The target is a DUF2478 domain-containing protein from Aliiroseovarius crassostreae.

Target sequence: MKLAYVIAPGRGKTNELLAGVADALGERGLRLAGTVQLDTERAEEFHCDMDVLVLPDGPKIRISQYLGANARGCKLNPEALEMAVAATETQITKGADLLIVNKFGKQEAEGRGFRHAVGEALSRDIPAIIGVAGTTVDAFLDYVGDAEELPPEPDALLSWALEATGQTK

Starting nanobody, numbered sequentially: QVQLQESGGGLVQAGGSLRLSCAGSGRISDFALVAWFRQAPGKEREFVSSIDIKEGTTVYRDSVKGRFTIARDNAANAVYLQMNSLKPEDTAVYYCAAFRTTDPSVYWGQGTQVTVSS

Here is the predicted structure of the unmutated complex.
């Protein structure tokens, strides 16, 4: 079983790392499943945009919700997240070389979101790289058992993915 | 502007069957994926089943495997969810959702109520 995770300090670093790995592997013709979070417009005063690209080719789904002028901050839209999960599980069923999950967070720690998709990929021996929130790392490790923590560096993630998918030779 | 409409909900006794339909203003063959979700009172919306429109690959939530069947019918321009052996815990508003190969937006229907009495 080949499972890795990354915890990056600082907002957005993990998203950039995982999107870069997905681009590089896609250019090599690997079949990817999962999601990467995309940079959207820079933060405007009252808006928080969290968008994911469902691998391999879309759609781009807004997984945040704007709660009106009296609300501040960014809230997850659980309904939108679950559609991204549904698309991901369909791709896993069709066949994938690698699963990328941009974030294993509170939804996943509570038994929702990408939790089942990660388990399904592991049961099919599909390698996975998971972005893990620091507040949920214990729940993640309890769920998966054993996983390799990777340095938050582009070359480390790409090298791991190439080896795990058998692309190094 | 794609709009999805669900139909076929209603009241049924436990053990009974219902067939939900999801239809859109455009052609169902233009979707990449169609999925059913449900939301029980006081709970979050949860995945039920999906079908890849081009290849026919289906996925089911574990609690409905063997009882529910998702199918597409391109001639009728619809996706169906056949629900057999219904249980009170299947009571929920059922929503269809989809995205297209040419448009990354996710489209949602307004929902249809399914109520299973014991």
């Amino acid at each position: 079983m080949k499972l890795a995770y990354v915890i990056a300090p600082g907002r957005g670093k993990t998203n950039e790392l995982l999107a870069g790995v997905a681009d590089a592997l896609g250019e090599r013709g690997l079949r990817l499943a999962g999601t990467v979070q995309l940079d959207t417009e820079r933060a405007e005063e009252f808006h928080c945009d969290m968008d994911v690209l469902v691998l391999p080719d879309g759609p781009k789904i807004r997984i945040s919700q704007y709660l009106g002028a009296n609300a501040r901050g960014c809230k997850l839209n659980p309904e939108a997240l679950e559609m991204a999960v549904a698309a991901t599980e369909t791709q896993i069923t069709k066949g994938a070389d690698l699963l990328i999950v941009n974030k294993f967070g509170k939804q996943e720690a509570e038994g929702r979101g990408f939790r089942h998709a990660v388990g399904e990929a592991l049961s099919r021996d599909i390698p996975a790289i998971i972005g893990v929130a620091g507040t949920t790392v214990d729940a993640f490790l309890d769920y998966v058992g054993d996983a390799e923590e990777l340095p938050p560096e582009p070359d480390a993630l790409l090298s791991w993915a190439l080896e795990a998918t058998g692309q190094t030779k | 502007q794609v709009q999805l409409q669900e139909s076929g909900g209603g009241l049924v006794q436990a053990g009974g069957s219902l067939r939900l339909s999801c239809a859109g203003s455009g052609r169902i063959s233009d979707f990449a994926l169609v999925a059913w979700f449900r939301q029980a009172p006081g709970k979050e919306r949860e995945f039920v089943s999906s079908i890849d429109i081009k290849e026919g690959t289906t996925v089911y939530r574990d609690s409905v495997k063997g009882r529910f069947t998702i199918a597409r019918d391109n001639a009728a321009n619809a996706v169906y969810l056949q629900m057999n052996s219904l249980k009170p815990e299947d009571t929920a508003v059922y929503y269809c959702a989809a995205f297209r190969t040419t448009d990354p937006s996710v489209y949602w229907g307004q929902g249809t109520q399914v109520t299973v009495s014991s």

Structures and outcomes alike come from computational predictions of the interface, and none has been measured.

## Trial 1

The binder receives A35I, E55D and T57A. A35 touches target M83, E55 forms a salt bridge with target K94, and T57 rests on target T93 and K94. The variant is predicted to bind far more weakly, so the start remains the incumbent. D55 keeps the bridge, A57 loses T93, and I35 reaches target A86, which binder L33 releases. Lost packing at 57 or crowding at 35 may be responsible.

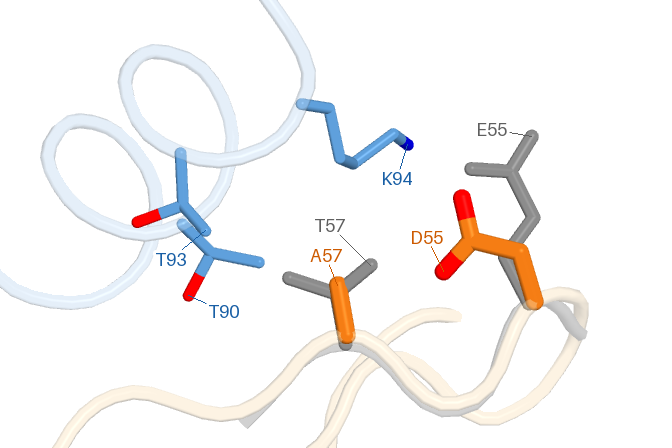
T57A and E55D (old side chains gray, new orange) beside target T90, T93 and K94 (blue). The close-ups each come from a single predicted structure, whose polar contacts are dashed; the description keeps to bonds found in a majority of the models.

## Trial 2

D52I replaces a CDR2 aspartate paired with target K94, and P104E a CDR3 proline lying against target K60. Predicted binding is far weaker. No reliable pose emerges, although removing the charge pair is a plausible cost.

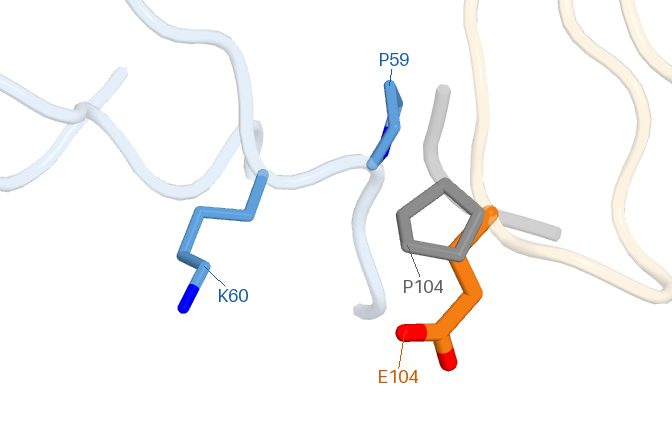
P104E, overlaid on the earlier pose, near target P59 and K60.

## Trial 3

T57I alters the contact with target T93 and K94, and P104V that with target K60. This design is predicted to bind more tightly and becomes the incumbent. I57 adds target T90, while V104 adds target I61 and R62, including a backbone hydrogen bond to R62. Broader nonpolar packing on the helix and closer pairing with the strand could each help.

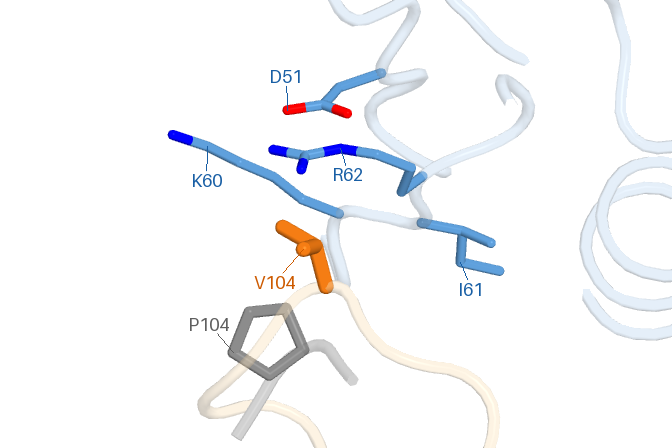
P104V beside target K60, I61 and R62, with the old binder overlaid on the new pose.

## Trial 4

E55Q neutralizes the partner of target K94, and T101L changes a CDR3 residue that grazes target P59. Predicted binding is essentially unchanged, and neither substitution is kept. Q55 hydrogen-bonds to K94 and L101 packs against P59. Both changes may be minor, or they may cancel.

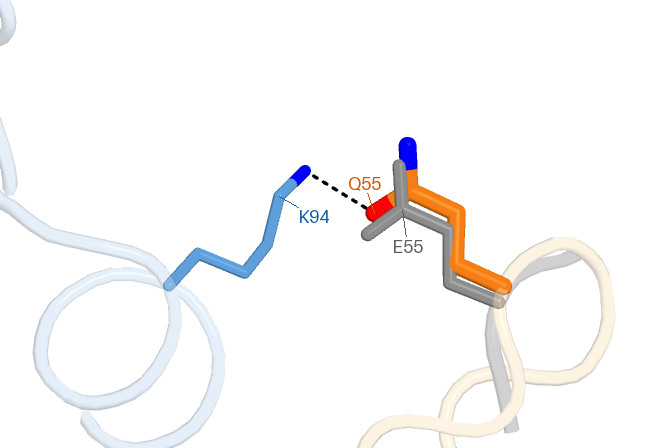
E55Q beside target K94.

## Trial 5

L33I, D52N and T101P come together. In the incumbent, CDR1 residue L33 covers target A86 and A87, D52 rests on target T90, and T101 skims target P59. The result is a far poorer predicted binder and is discarded. I33 trades A86 for target M83, N52 and P101 make no lasting contact, and binder A97 and F99 both lose M83. Isoleucine's branch near the backbone may disturb this cluster, though proline could also reshape CDR3.

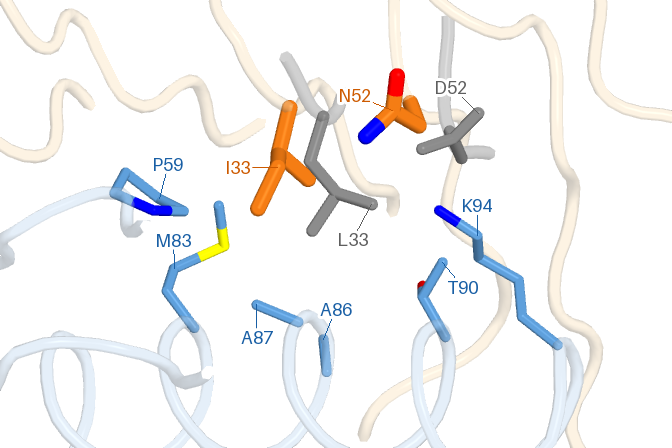
L33I and D52N near target M83, A86, A87 and T90.

## Trial 6

L33F, E55M and A97T alter the contacts with target A86 and A87, K94, and M83, respectively. Predicted binding weakens greatly, and the incumbent stands. Without a dependable pose, crowding against the helix and loss of the salt bridge remain conjectures.

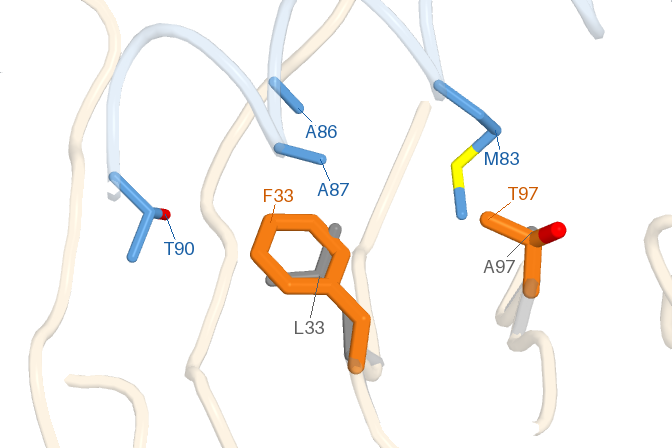
L33F and A97T near target M83, A86 and A87.

## Trial 7

L33I, at the contact with target A86 and A87, is paired with A98W, where alanine only brushes target M83. This variant is a far poorer predicted binder and is dropped. Its placement is too uncertain to explain why, although tryptophan demands much more room than alanine.

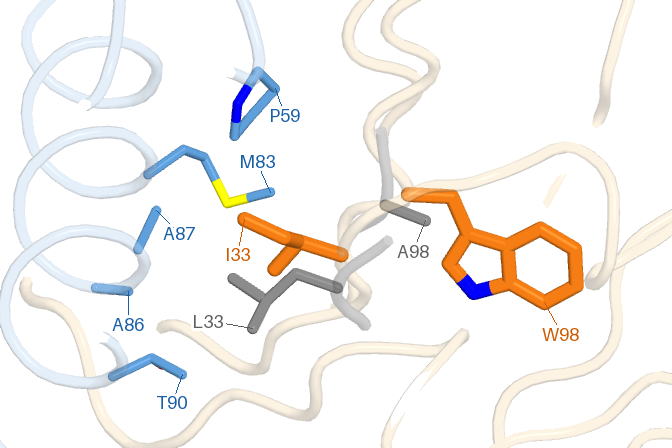
L33I and A98W near target M83, A86 and A87.

## Trial 8

A32Y enlarges a CDR1 residue with no stable contact, and D52E lengthens one resting on target T90. The pair gives a better predicted binder, the new incumbent. Y32 reaches target P59, while E52 retains T90. Aromatic rings pack well against proline, which may explain the gain, but neither substitution is tested alone.

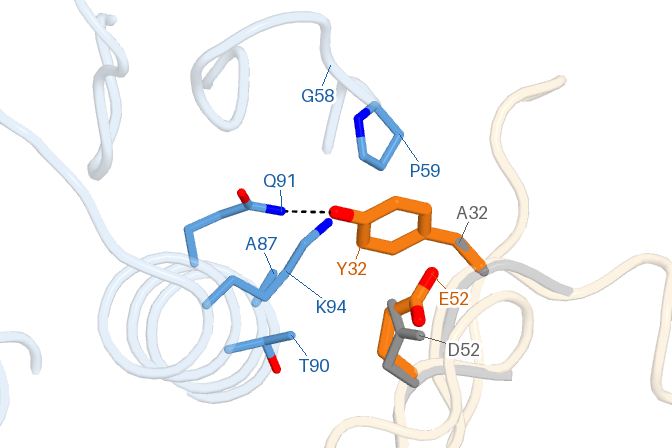
A32Y and D52E near target P59, T90 and K94.

## Trial 9

The substitutions are Y32M, L33V and V106Y. Y32 touches target P59, L33 target A86, and V106 target A80 and M83. The variant is predicted to bind far more weakly and is set aside. M32 keeps P59, but V33 has no consistent contact and Y106 loses M83. The bridge to target K94 and some strand packing also disappear, suggesting that a poor fit on the helix shifts the whole binder.

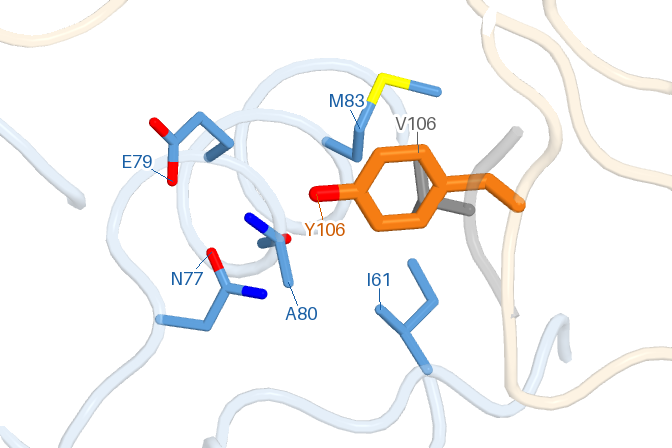
V106Y near target E79, A80 and M83.

## Trial 10

E55D shortens the partner of target K94, and V104P restores proline against target K60, I61 and R62. Predicted binding is about the same, so the incumbent stays. D55 keeps the bridge, and binder E52 forms another to K94. P104 preserves the strand contacts, including the hydrogen bond, which proline can accept through its carbonyl. Valine thus seems dispensable, pointing to T57I as the likelier contributor in trial 3.

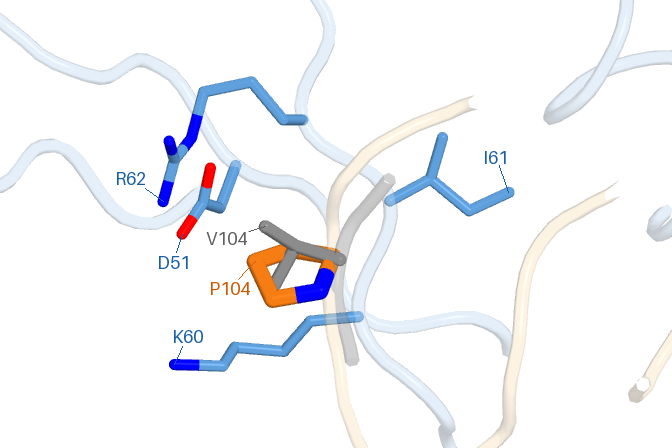
V104P beside target K60, I61 and R62.

## Trial 11

K54A and T101S accompany V104P. K54 has no regular partner, T101 grazes target P59, and V104 lies along target K60 to R62. The variant is a comparable predicted binder and is not adopted. All three positions behave as before, which probably explains the tolerance.

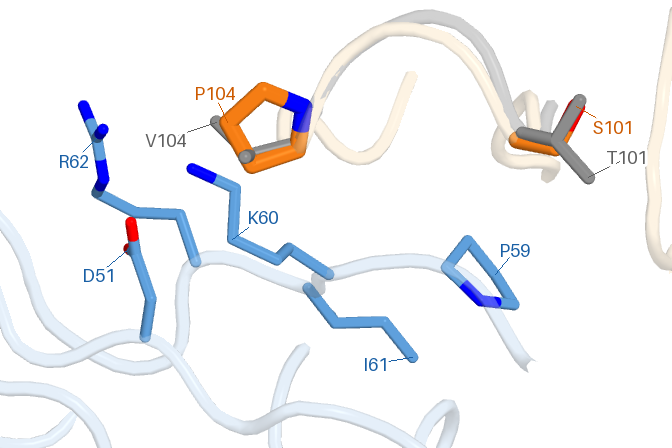
V104P and T101S along target P59 to R62.

## Trial 12

S50N enlarges a CDR2 residue at the edge of target A86 and T90, while F99Y adds a hydroxyl to a ring touching target P59, I61 and M83. Predicted binding is far weaker, and both are rejected. N50 hydrogen-bonds to T90 and the A86 backbone, and Y99 to the backbone of target K60, but Y99 leaves M83. The new bonds may not repay the cost of stripping water from polar groups and losing nonpolar packing.

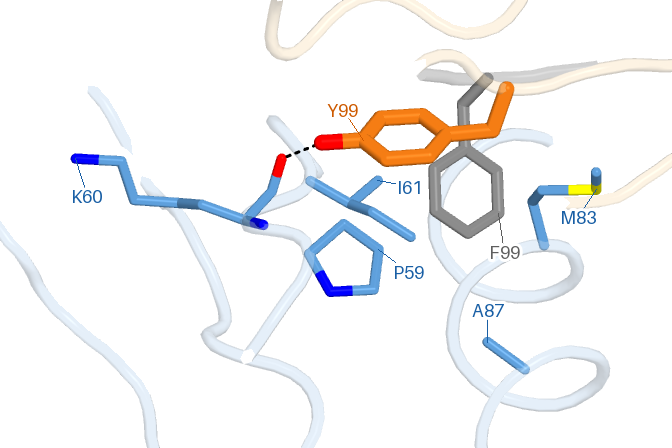
F99Y near target P59, K60, I61 and M83.

## Trial 13

L33V and I57V each remove a carbon, one facing target A86 and the other target T90, T93 and K94. This yields a poorer predicted binder, which is not kept. V33 touches target A87 instead, while V57 retains all three partners. The smaller side chains probably fill the space along the helix less well.

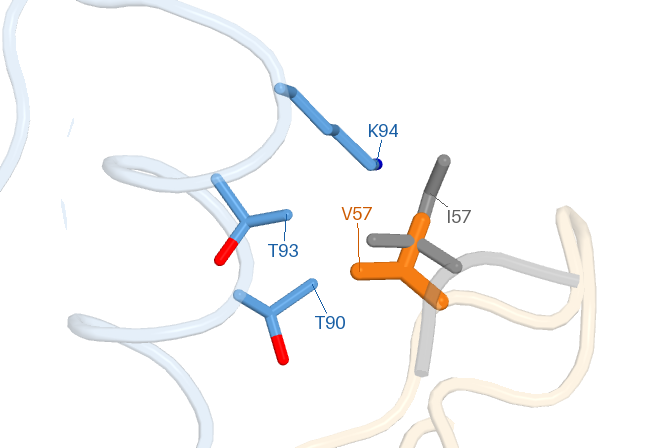
I57V beside target T90, T93 and K94.

## Trial 14

Y32L replaces the ring on target P59, and V104Y introduces one at the contact with target K60 to R62. The design is predicted to bind more weakly, leaving the incumbent in place. L32 still touches P59. Y104 keeps the backbone bond but exchanges packing on I61 and R62 for target D51, so it may be too bulky to lie along the strand.

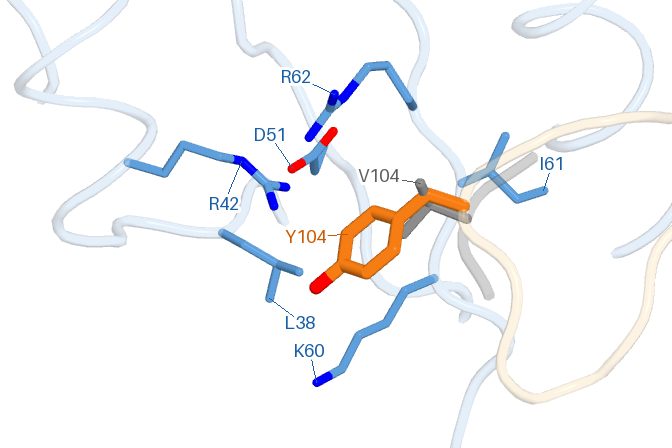
V104Y near target D51, K60, I61 and R62.

## Trial 15

Y32R and E55K put positive charges at the contacts with target P59 and K94. A far poorer predicted binder results, and neither is retained. R32 keeps P59, bridges to target D57 and hydrogen-bonds to the backbone of target G58, whereas K55 loses contact. Since neutral glutamine is tolerated in trial 4, repulsion from K94 is a likelier cost than the missing bridge alone. Losing the tyrosine may also matter.

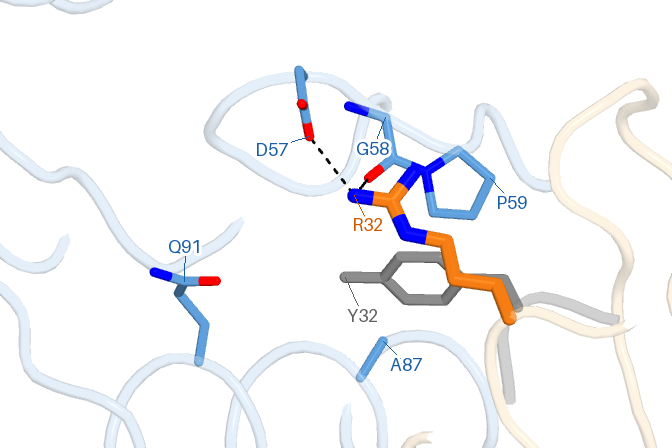
Y32R near target D57, G58 and P59.

## Trial 16

The binder takes V59K, T101Y and D103K. Its V59 rests on target E89, while T101 and D103 lightly touch target P59 and K60. Predicted binding is much weaker, so the incumbent holds. No trustworthy pose shows the cause, although K103 might repel target K60.

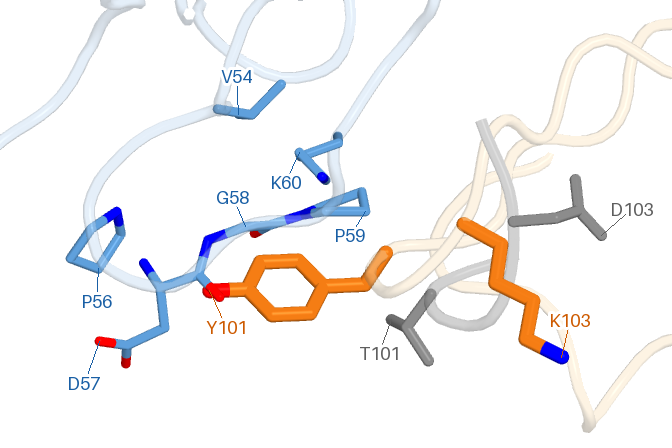
T101Y and D103K, overlaid on the earlier pose, near target P59 and K60.

## Trial 17

A35L and A98L enlarge two alanines, the first packed against target M83 and the second just reaching it. The variant is predicted to bind more weakly and is discarded. L35 keeps M83, but L98 and binder A97 lose it, and binder V104 releases target R62. Extra bulk may push CDR3 out of position.

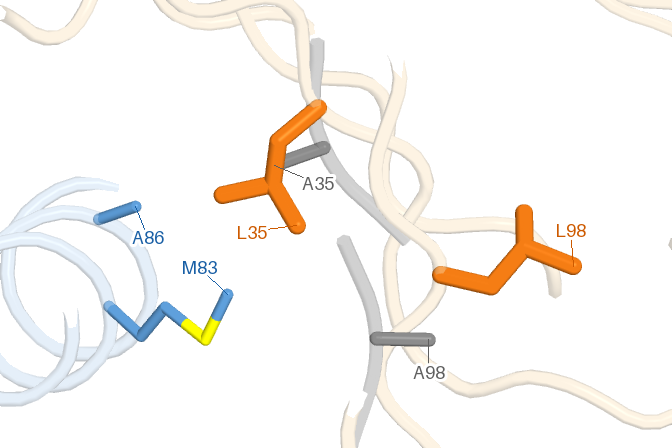
A35L and A98L near target M83 and A86.

## Trial 18

L33M, F99I and V104P are combined. L33 touches target A86, F99 target P59, I61 and M83, and V104 target K60 to R62. This design is predicted to bind more tightly and replaces the incumbent. M33 spans target M83, A86 and A87, I99 gives up only P59, and P104 keeps the strand contacts. Binder F37 also gains target E79. Flexible, unbranched methionine may fit the helix better than the other residues tried at 33, though its effect is not isolated.

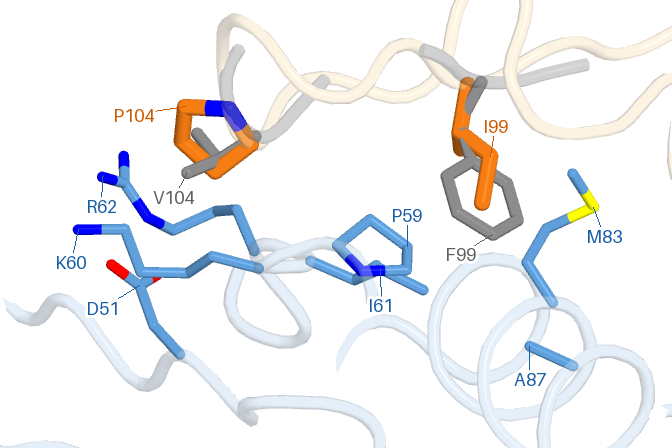
V104P and F99I near target K60, I61, R62 and M83.

## What the predictions favor

The best design comes from trial 18. It carries A32Y, L33M, D52E, T57I and F99I, and is predicted to bind far more tightly than the start.

Final sequence: QVQLQESGGGLVQAGGSLRLSCAGSGRISDFYMVAWFRQAPGKEREFVSSIEIKEGITVYRDSVKGRFTIARDNAANAVYLQMNSLKPEDTAVYYCAAIRTTDPSVYWGQGTQVTVSS

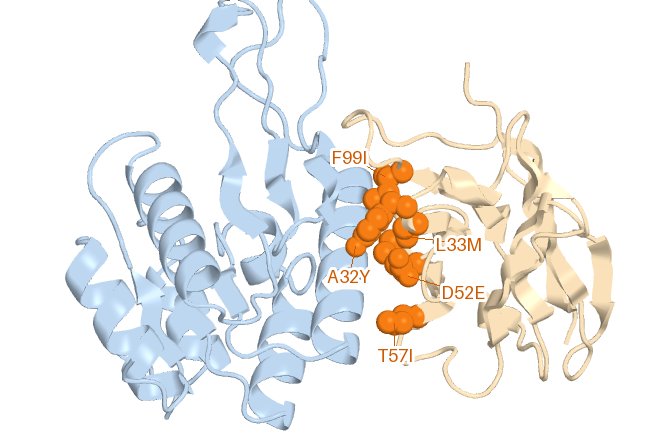
The final complex, with the target pale blue, the binder pale orange and side chains differing from the start as orange spheres.

The predictions favor a close nonpolar fit around target M83, A86 and A87: methionine at binder position 33, alanines at 35 and 97, and hydrophobic residues at 99 and 106. Framework residues F37, R45, F47 and W108 extend the contact along this helix, while binder E44 pairs with target R112.

Near target T90 to K94, they favor isoleucine at binder position 57, an acid at 52, and an acid or possibly glutamine at 55. On the target strand, they favor binder Y32 against P59, and a compact proline or valine at 104 whose backbone bonds to R62.

They disfavor designs with added bulk at binder positions 35 or 98, with valine, isoleucine or phenylalanine at 33, with positive charge facing target lysines, or with polar contacts gained at the expense of M83 packing. Because every trial combines substitutions, these preferences remain inferences.